Biochemist: A histidine sits on a loop of our target, flatworm general transcription factor IIF subunit 2, beside helices that complete the site. How does the nanobody meet it?

The target sequence: MRREREDVLQDLFKAFERHQYYTFKDLVNLTKQPANYLQEILKEIGVFNSRPPHQNMWELKPEYRHYKEASKD

The starting nanobody: QVQLVESGGGLVQPGRSLRLSCAASGYKSRIALMAWYRQAPGKQRELVASIKSSGGTNYADSVKGRFTISRDNGKNTVYLQMNSLKPEDTAVYYCNVLAREYWGQGTQVTVSS

A model of the two together, with the target as the first chain:
């Protein structure tokens, strides 16, 4: 059953806060979404790595990568 | 489905400041990613700044050091503090959540003498 796109996006962005790289299988398991639907969403927000060291793993596009910083606030 | 309301735009002189606000409603959880985009006439929409629920931020090179994105952790509200405004900052500014495909009307920012 397809979930609302915003809910799937929320889960994906939360997942990428924990790890930079995920296999497609991991992302299917996390979202419980049909493969074609999930891949469509991933193409919008992510980049697929076809070469080592993270071969066959997805990561967020550069514009969505945020590293936690030591905060003075 | 999340509803977004942008505000705070206006006409200002170069060197002045504006603060944009965007309230998101209709989502019970803390939204993982909130962002500001802008689109100048005849140009493509571009990311200005984004902020994660954990506080991590990202900025376009053209605004680093002048703009600050922030959010209210108790609400799904995002802000853009725009200092040292330049004519090239003139655009319609759009709030966005979760890199979604649809957009509101935005708020116009015009920087002119």
């Amino acid at each position: 059953m397809r979930r609302e796109r915003e809910d799937v996006l929320q889960d994906l962005f939360k997942a990428f806060e924990r790890h930079q790289y995920y296999t497609f299988k991991d992302l299917v398991n996390l979202t419980k979404q049909p493969a074609n639907y999930l891949q469509e969403i991933l193409k919008e927000i992510g980049v697929f790595n076809s070469r080592p060291p993270h071969q066959n793993m997805w990561e967020l596009k550069p514009e969505y990568r945020h590293y936690k910083e030591a905060s003075k606030d | 489905q999340v509803q977004l309301v942008e505000s705070g735009g206006g006409l200002v002189q170069p060197g002045r400041s504006l603060r944009l606000s965007c309230a998101a409603s209709g989502y019970k959880s803390r939204i993982a990613l909130m962002a500001w985009y802008r689109q100048a006439p005849g140009k493509q929409r571009e990311l200005v700044a984004s902020i994660k629920s954990s506080g991590g931020t990202n900025y376009a090179d053209s605004v680093k050091g002048r703009f600050t994105i922030s959010r209210d952790n108790g609400k799904n509200t995002v802000y853009l503090q725009m200092n040292s405004l330049k004519p090239e900052d003139t655009a319609v500014y759009y709030c966005n959540v979760l890199a979604r495909e649809y957009w509101g009307q935005g708020t116009q920012v015009t920087v002119s003498s």

Structural biologist: Numbering each chain sequentially, CDR2 meets that histidine, target His66, and Glu17. CDR1 lies along target Asp7 and Gln10, while CDR3 covers Glu6, Phe13 and Tyr64. All structures and binding effects here are predictions from computer-built interfaces, not measurements. Each mutant is compared with the reference, the best design so far.

Biochemist: What does p.Leu98Val do in CDR3?

Structural biologist: It is expected to reduce affinity. Binder Leu98 rests against target Glu6, Leu9, Gln10 and Phe13. The mutant cannot be placed reliably, but valine is probably too short for that patch.

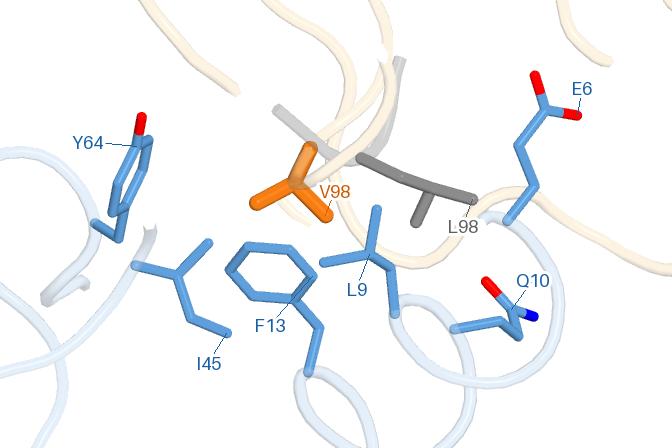
The p.Leu98Val mutant overlaid on the reference pose, with the old side chain gray, the new one orange, and target residues including Leu9 and Phe13 blue. Throughout, dashed lines are the polar contacts of just the one model drawn; the text follows the consensus of the predictions, so the two can differ.

Biochemist: And p.Leu33Gln in CDR1 with p.Ser54Arg in CDR2?

Structural biologist: The pair is expected to reduce affinity sharply. Binder Leu33 lies against target Phe13 and Tyr64, and Ser54 grazes Glu17. No dependable pose emerges. A polar amide may suit those rings poorly, though either edit could be responsible.

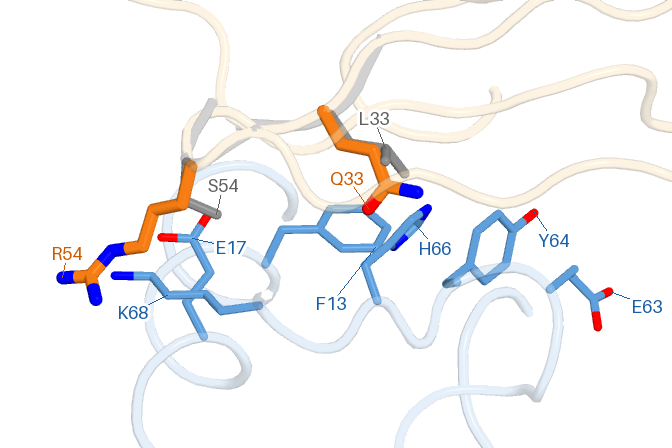
Edits p.Leu33Gln and p.Ser54Arg overlaid on the reference pose, near target Phe13, Glu17 and Tyr64.

Biochemist: What about p.Lys52Ile in CDR2?

Structural biologist: A large reduction in affinity is expected. The binder's lysine leans on target His66, whereas the mutant's placement is uncertain. Perhaps a purely hydrocarbon side chain suits these polar surroundings badly.

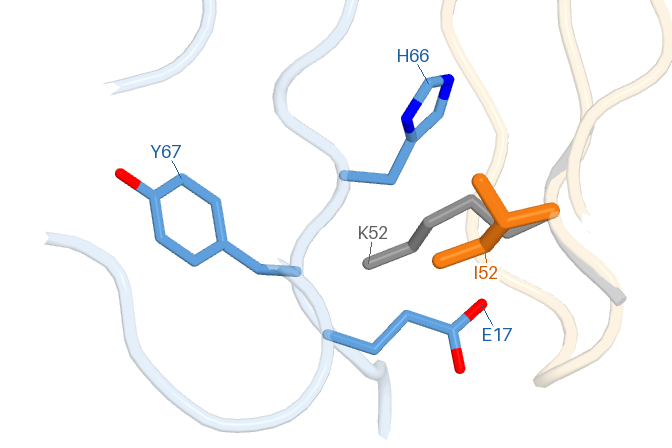
Edit p.Lys52Ile overlaid on the reference pose, near target Glu17 and His66.

Biochemist: Suppose we combine p.Ile31Leu in CDR1 and p.Ser53Leu in CDR2?

Structural biologist: Together they are expected to enhance affinity, and this becomes the reference. Binder residue 31 only brushes target Gln10 either way. Ser53's hydrogen bond to target Glu17 gives way to one from Leu53's backbone, and binder Ser54 gains another to Glu17. That may explain the gain, but neither edit can be credited alone.

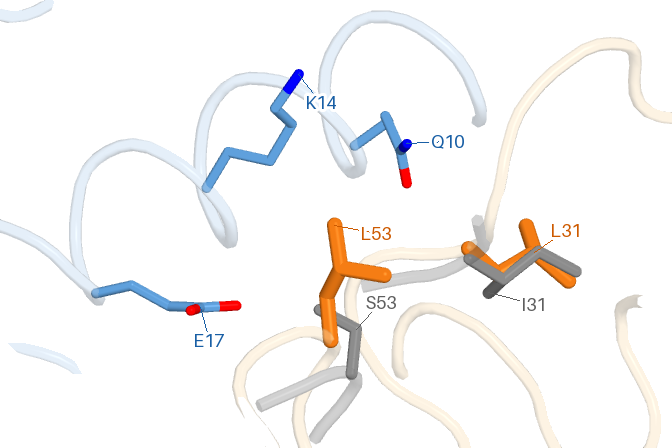
Edits p.Ile31Leu and p.Ser53Leu near target Gln10, Lys14 and Glu17.

Biochemist: From there, p.Leu31Gln with p.Ser54Lys?

Structural biologist: Affinity is expected to fall steeply. Binder Leu31 hardly contacts the target, while Ser54 donates that hydrogen bond to Glu17. Losing the hydroxyl may matter, but without a trustworthy pose the cause stays open.

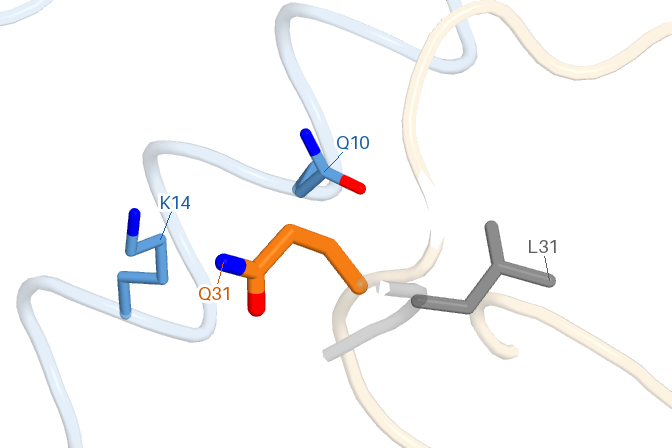
Edit p.Leu31Gln near target Gln10 and Lys14.

Biochemist: How does p.Lys52Thr fare?

Structural biologist: It is expected to enhance affinity, so we carry it forward. Like the lysine, binder Thr52 sits against target Glu17 and His66, but it adds a hydrogen bond to Glu17. Binder Ser50 now nestles against His66, Ser54 makes a backbone hydrogen bond with target Lys68, and Thr57 pairs backbones with target Tyr67. A small hydroxyl side chain seems to let CDR2 settle closer, where isoleucine is larger and offers no hydrogen bond.

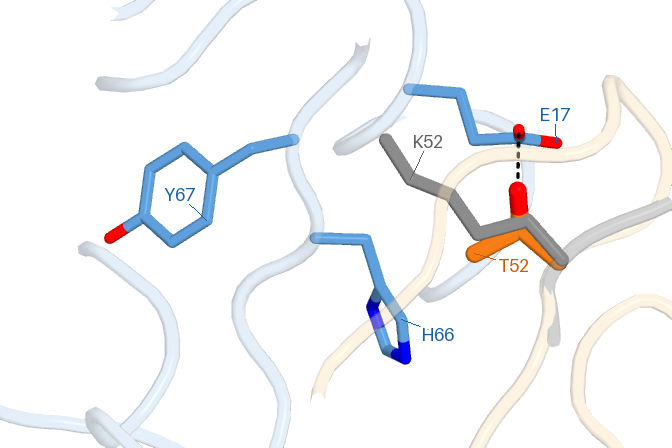
Edit p.Lys52Thr beside target Glu17, His66 and Tyr67.

Biochemist: What happens with p.Leu33Tyr?

Structural biologist: It is expected to reduce affinity greatly. Binder Leu33 now bridges target Phe13 and His66. Tyrosine keeps Phe13 but exchanges His66 for Tyr64, and binder Val2 loses contact with target Glu6. The larger ring may shift how the nanobody sits.

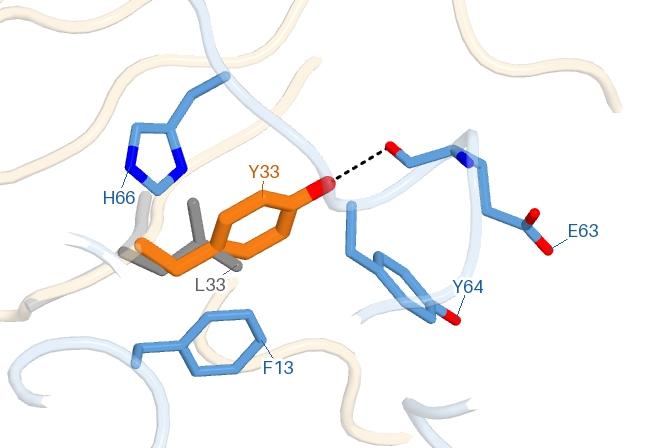
Edit p.Leu33Tyr among target Phe13, Tyr64 and His66.

Biochemist: And p.Gly56Arg in CDR2?

Structural biologist: Affinity is expected to stay about the same, so the reference stands. Binder Gly56 skims target His66, Tyr67 and Lys68. Arginine leans on His66 and hydrogen-bonds to Glu17's backbone, but the backbone bonds from binder Ser54 to Lys68 and Thr57 to Tyr67 disappear. Gains and losses apparently cancel.

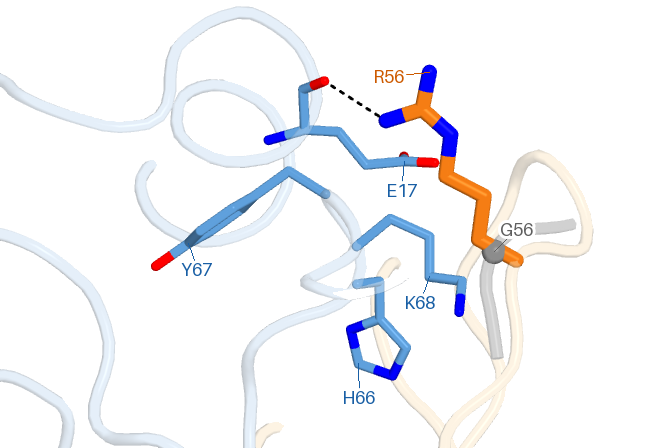
Edit p.Gly56Arg near target Glu17, His66, Tyr67 and Lys68.

Biochemist: What of p.Ser50Tyr, also in CDR2?

Structural biologist: A severe drop in affinity is expected. Binder Ser50 fits against target His66 and hydrogen-bonds to it. The mutant has no convincing pose; tyrosine's ring probably lacks room there.

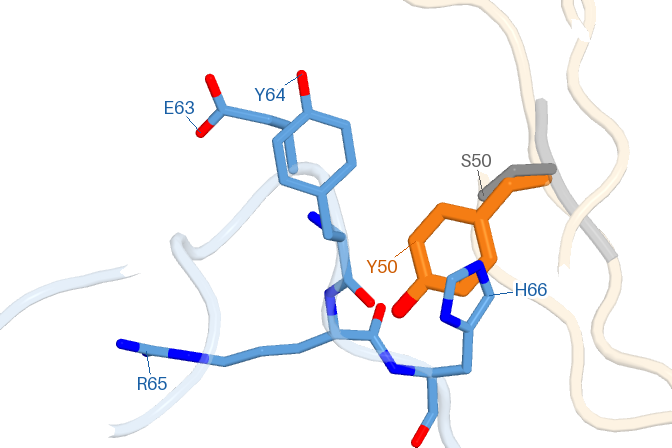
Edit p.Ser50Tyr overlaid on the reference pose, beside target Tyr64 and His66.

Biochemist: Back in CDR3, p.Leu98Trp?

Structural biologist: That is expected to reduce affinity substantially. In this reference, binder Leu98 touches target Glu6, Leu9 and Gln10. Tryptophan leaves the arrangement unresolved, plausibly because it is too bulky against that helix.

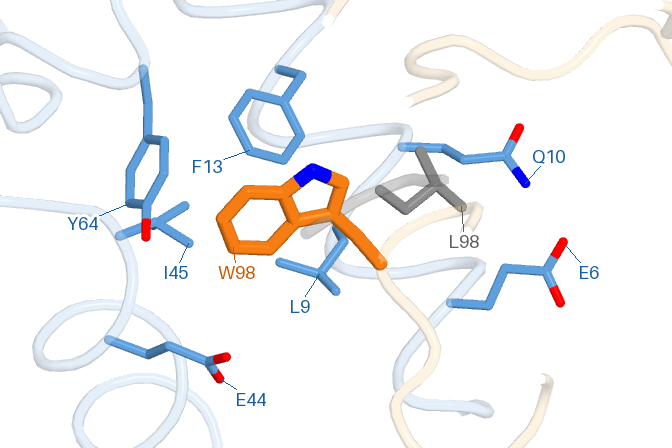
Edit p.Leu98Trp near target Glu6, Leu9, Gln10 and Phe13.

Biochemist: How about p.Leu31Ile with p.Thr52Phe?

Structural biologist: They are expected to reduce affinity. Binder residue 31 still just brushes target Gln10. Phe52 spreads over target Phe13, Glu17, Tyr64 and His66 but lacks threonine's hydrogen bond. Binder Ala32 gains contact with target Lys14, and Arg100 with Glu6, while Val2 leaves Glu6 and Tyr27 leaves Asp7 and Gln10. The added surface seems not to repay those losses.

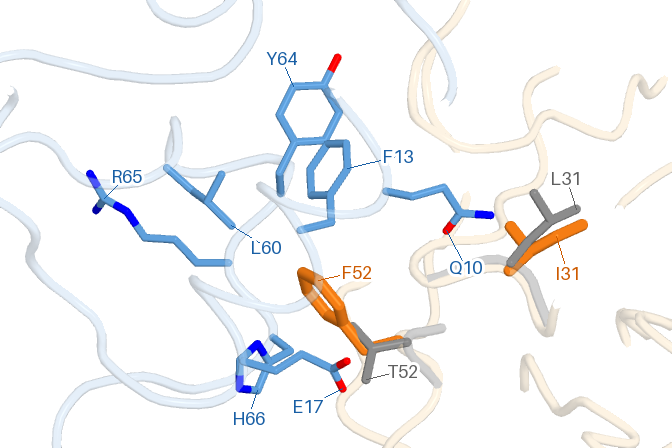
Edits p.Leu31Ile and p.Thr52Phe near target Gln10, Phe13, Glu17 and His66.

Biochemist: And p.Leu98Phe?

Structural biologist: Affinity is expected to drop markedly. No reliable pose shows what replaces the binder leucine's contacts with target Glu6, Leu9 and Gln10. Taken with valine and tryptophan, this suggests the spot selects for leucine's size and shape, beyond simple hydrophobicity.

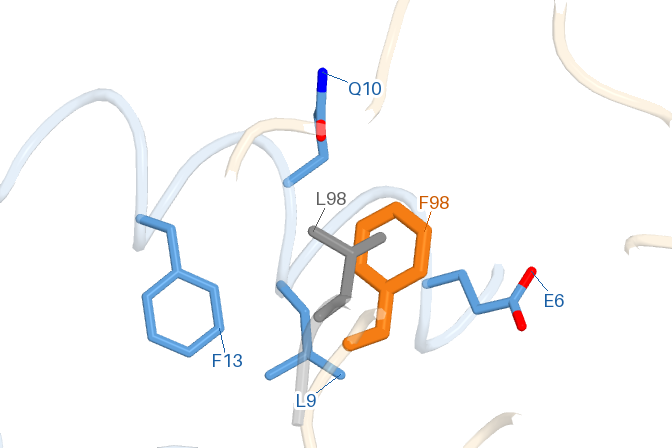
Edit p.Leu98Phe overlaid on the reference pose, near target Glu6, Leu9 and Gln10.

Biochemist: What do p.Leu31Arg and p.Leu33Ile do together?

Structural biologist: They are expected to reduce affinity heavily. Binder Leu31 grazes target Gln10, and Leu33 touches Phe13 and His66; the mutant cannot be positioned with confidence. Arginine near target Lys14 or altered branching at 33 could each be responsible.

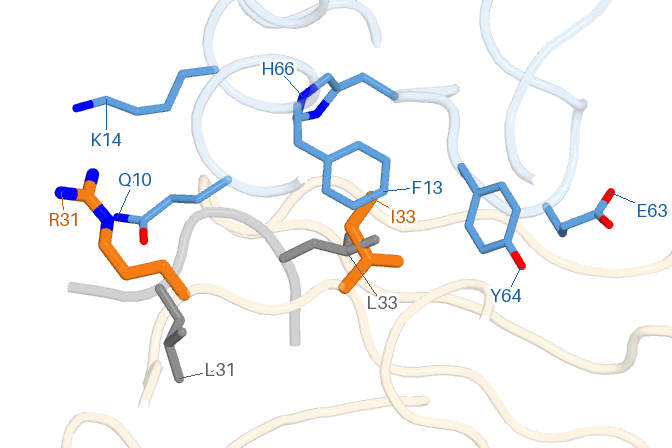
Edits p.Leu31Arg and p.Leu33Ile near target Gln10, Phe13, Lys14 and His66.

Biochemist: And p.Ser50Asp with p.Gly56Asp?

Structural biologist: Here a major loss of affinity is expected. Binder Ser50 hydrogen-bonds to target His66, and Gly56 lies lightly along the same loop. The mutant's pose is uncertain, but burying carboxylates there could be costly.

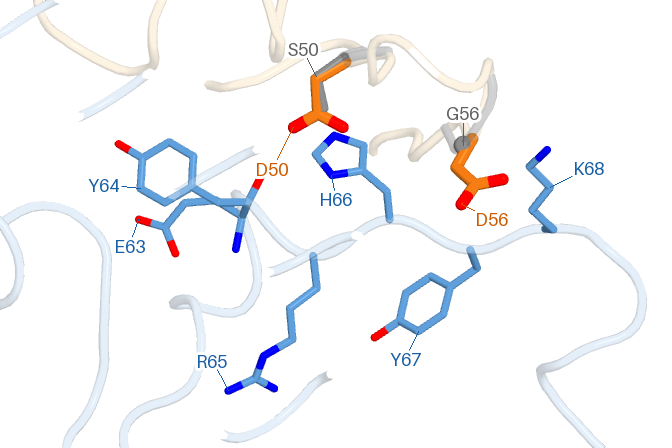
Edits p.Ser50Asp and p.Gly56Asp overlaid on the reference pose, along target Glu63 to Lys68.

Biochemist: Staying in CDR2, p.Ser54His with p.Asn58Glu?

Structural biologist: This pair is expected to reduce affinity strongly. Binder His54 keeps serine's hydrogen bonding to target Glu17 but loses the backbone bond to Lys68. Binder Asn58 hydrogen-bonds to the backbone of target Pro62, Glu63 and Arg65. Glutamate forfeits those bonds, resting against Arg65 and His66 and forming a salt bridge with Lys68. A carboxylate cannot donate to backbone carbonyls, which may outweigh the charge pairing, though the edits are not separated.

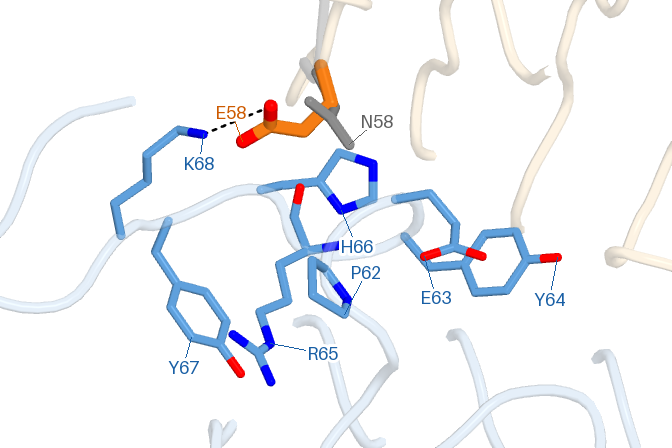
Edit p.Asn58Glu beside target Pro62, Glu63, Arg65 and Lys68.

Biochemist: What about p.Leu31Ile with p.Leu53Phe?

Structural biologist: Affinity is expected to be much reduced. Old and new binder residues only graze the target, 31 at Gln10 and 53 at Glu17, so their own contacts explain little. Binder Tyr27 trades target Asp7 and Gln10 for Glu6, Val2 leaves Glu6, and Ala32 and Arg100 gain contact with Lys14 and Glu6 respectively. The other p.Leu31Ile mutant shifts similarly, hinting at an indirect effect on CDR1.

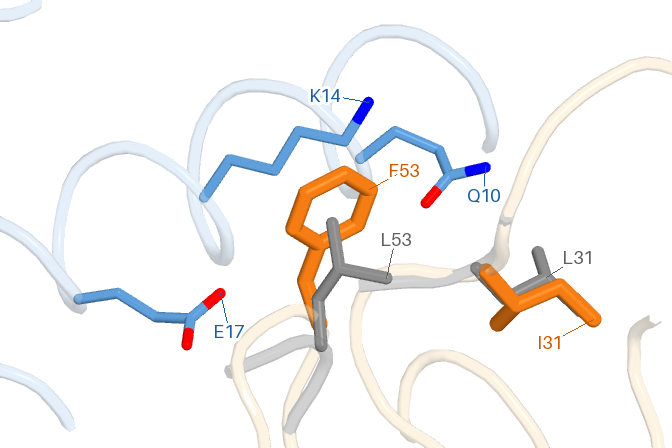
Edits p.Leu31Ile and p.Leu53Phe near target Gln10, Lys14 and Glu17.

Biochemist: And p.Ser29Arg in CDR1 with p.Thr57Leu in CDR2?

Structural biologist: They are expected to enhance affinity, and both are kept. Binder Ser29 scarcely reaches target Gln10; arginine lies against it and forms a salt bridge with Asp11, despite nearing the like-charged target Arg3. Binder Leu57 preserves the backbone pairing with Tyr67, while Ala32 loses contact with target Phe13 and Ser54 its backbone bond to Glu17. The salt bridge is a plausible contributor, but neither edit appears alone.

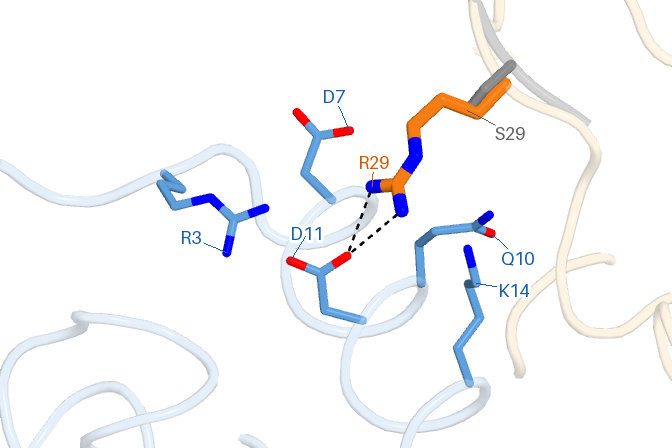
Edit p.Ser29Arg near target Arg3, Gln10 and Asp11.

Biochemist: Which design is best overall?

Structural biologist: That one, combining p.Ser29Arg, p.Ile31Leu, p.Lys52Thr, p.Ser53Leu and p.Thr57Leu. Its expected affinity is far above the starting design's, though the modelled interface is only moderately confident.

Its sequence: QVQLVESGGGLVQPGRSLRLSCAASGYKRRLALMAWYRQAPGKQRELVASITLSGGLNYADSVKGRFTISRDNGKNTVYLQMNSLKPEDTAVYYCNVLAREYWGQGTQVTVSS

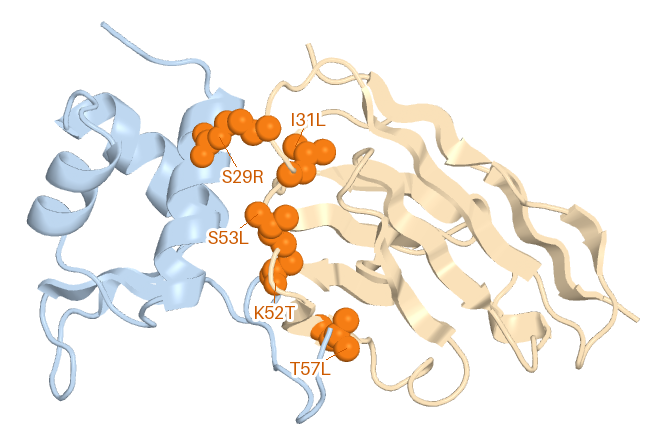
The final complex, with the target pale blue, the binder pale orange and side chains differing from the start as orange spheres.

Biochemist: So what does this target want from a binder?

Structural biologist: The predictions favor leucines at binder 33 and 98 around target Phe13, and small hydroxyl side chains at 50, 52 and 54 for His66 and Glu17. The target's loop takes backbone pairing from binder 57 and hydrogen bonds from Asn58's amide. Its acidic helix face is matched by binder Tyr27 and Lys28 at Asp7, Arg29 at Asp11, and Arg100 and Tyr102 at Glu6.

They disfavor aromatic rings at binder 33, 50 and 98, valine at 98 and isoleucine at 52. On the weaker evidence of paired edits, they also argue against acids at 50, 56 and 58, large side chains at 54, and replacing Leu31. New contacts appear to help little when they cost existing hydrogen bonds.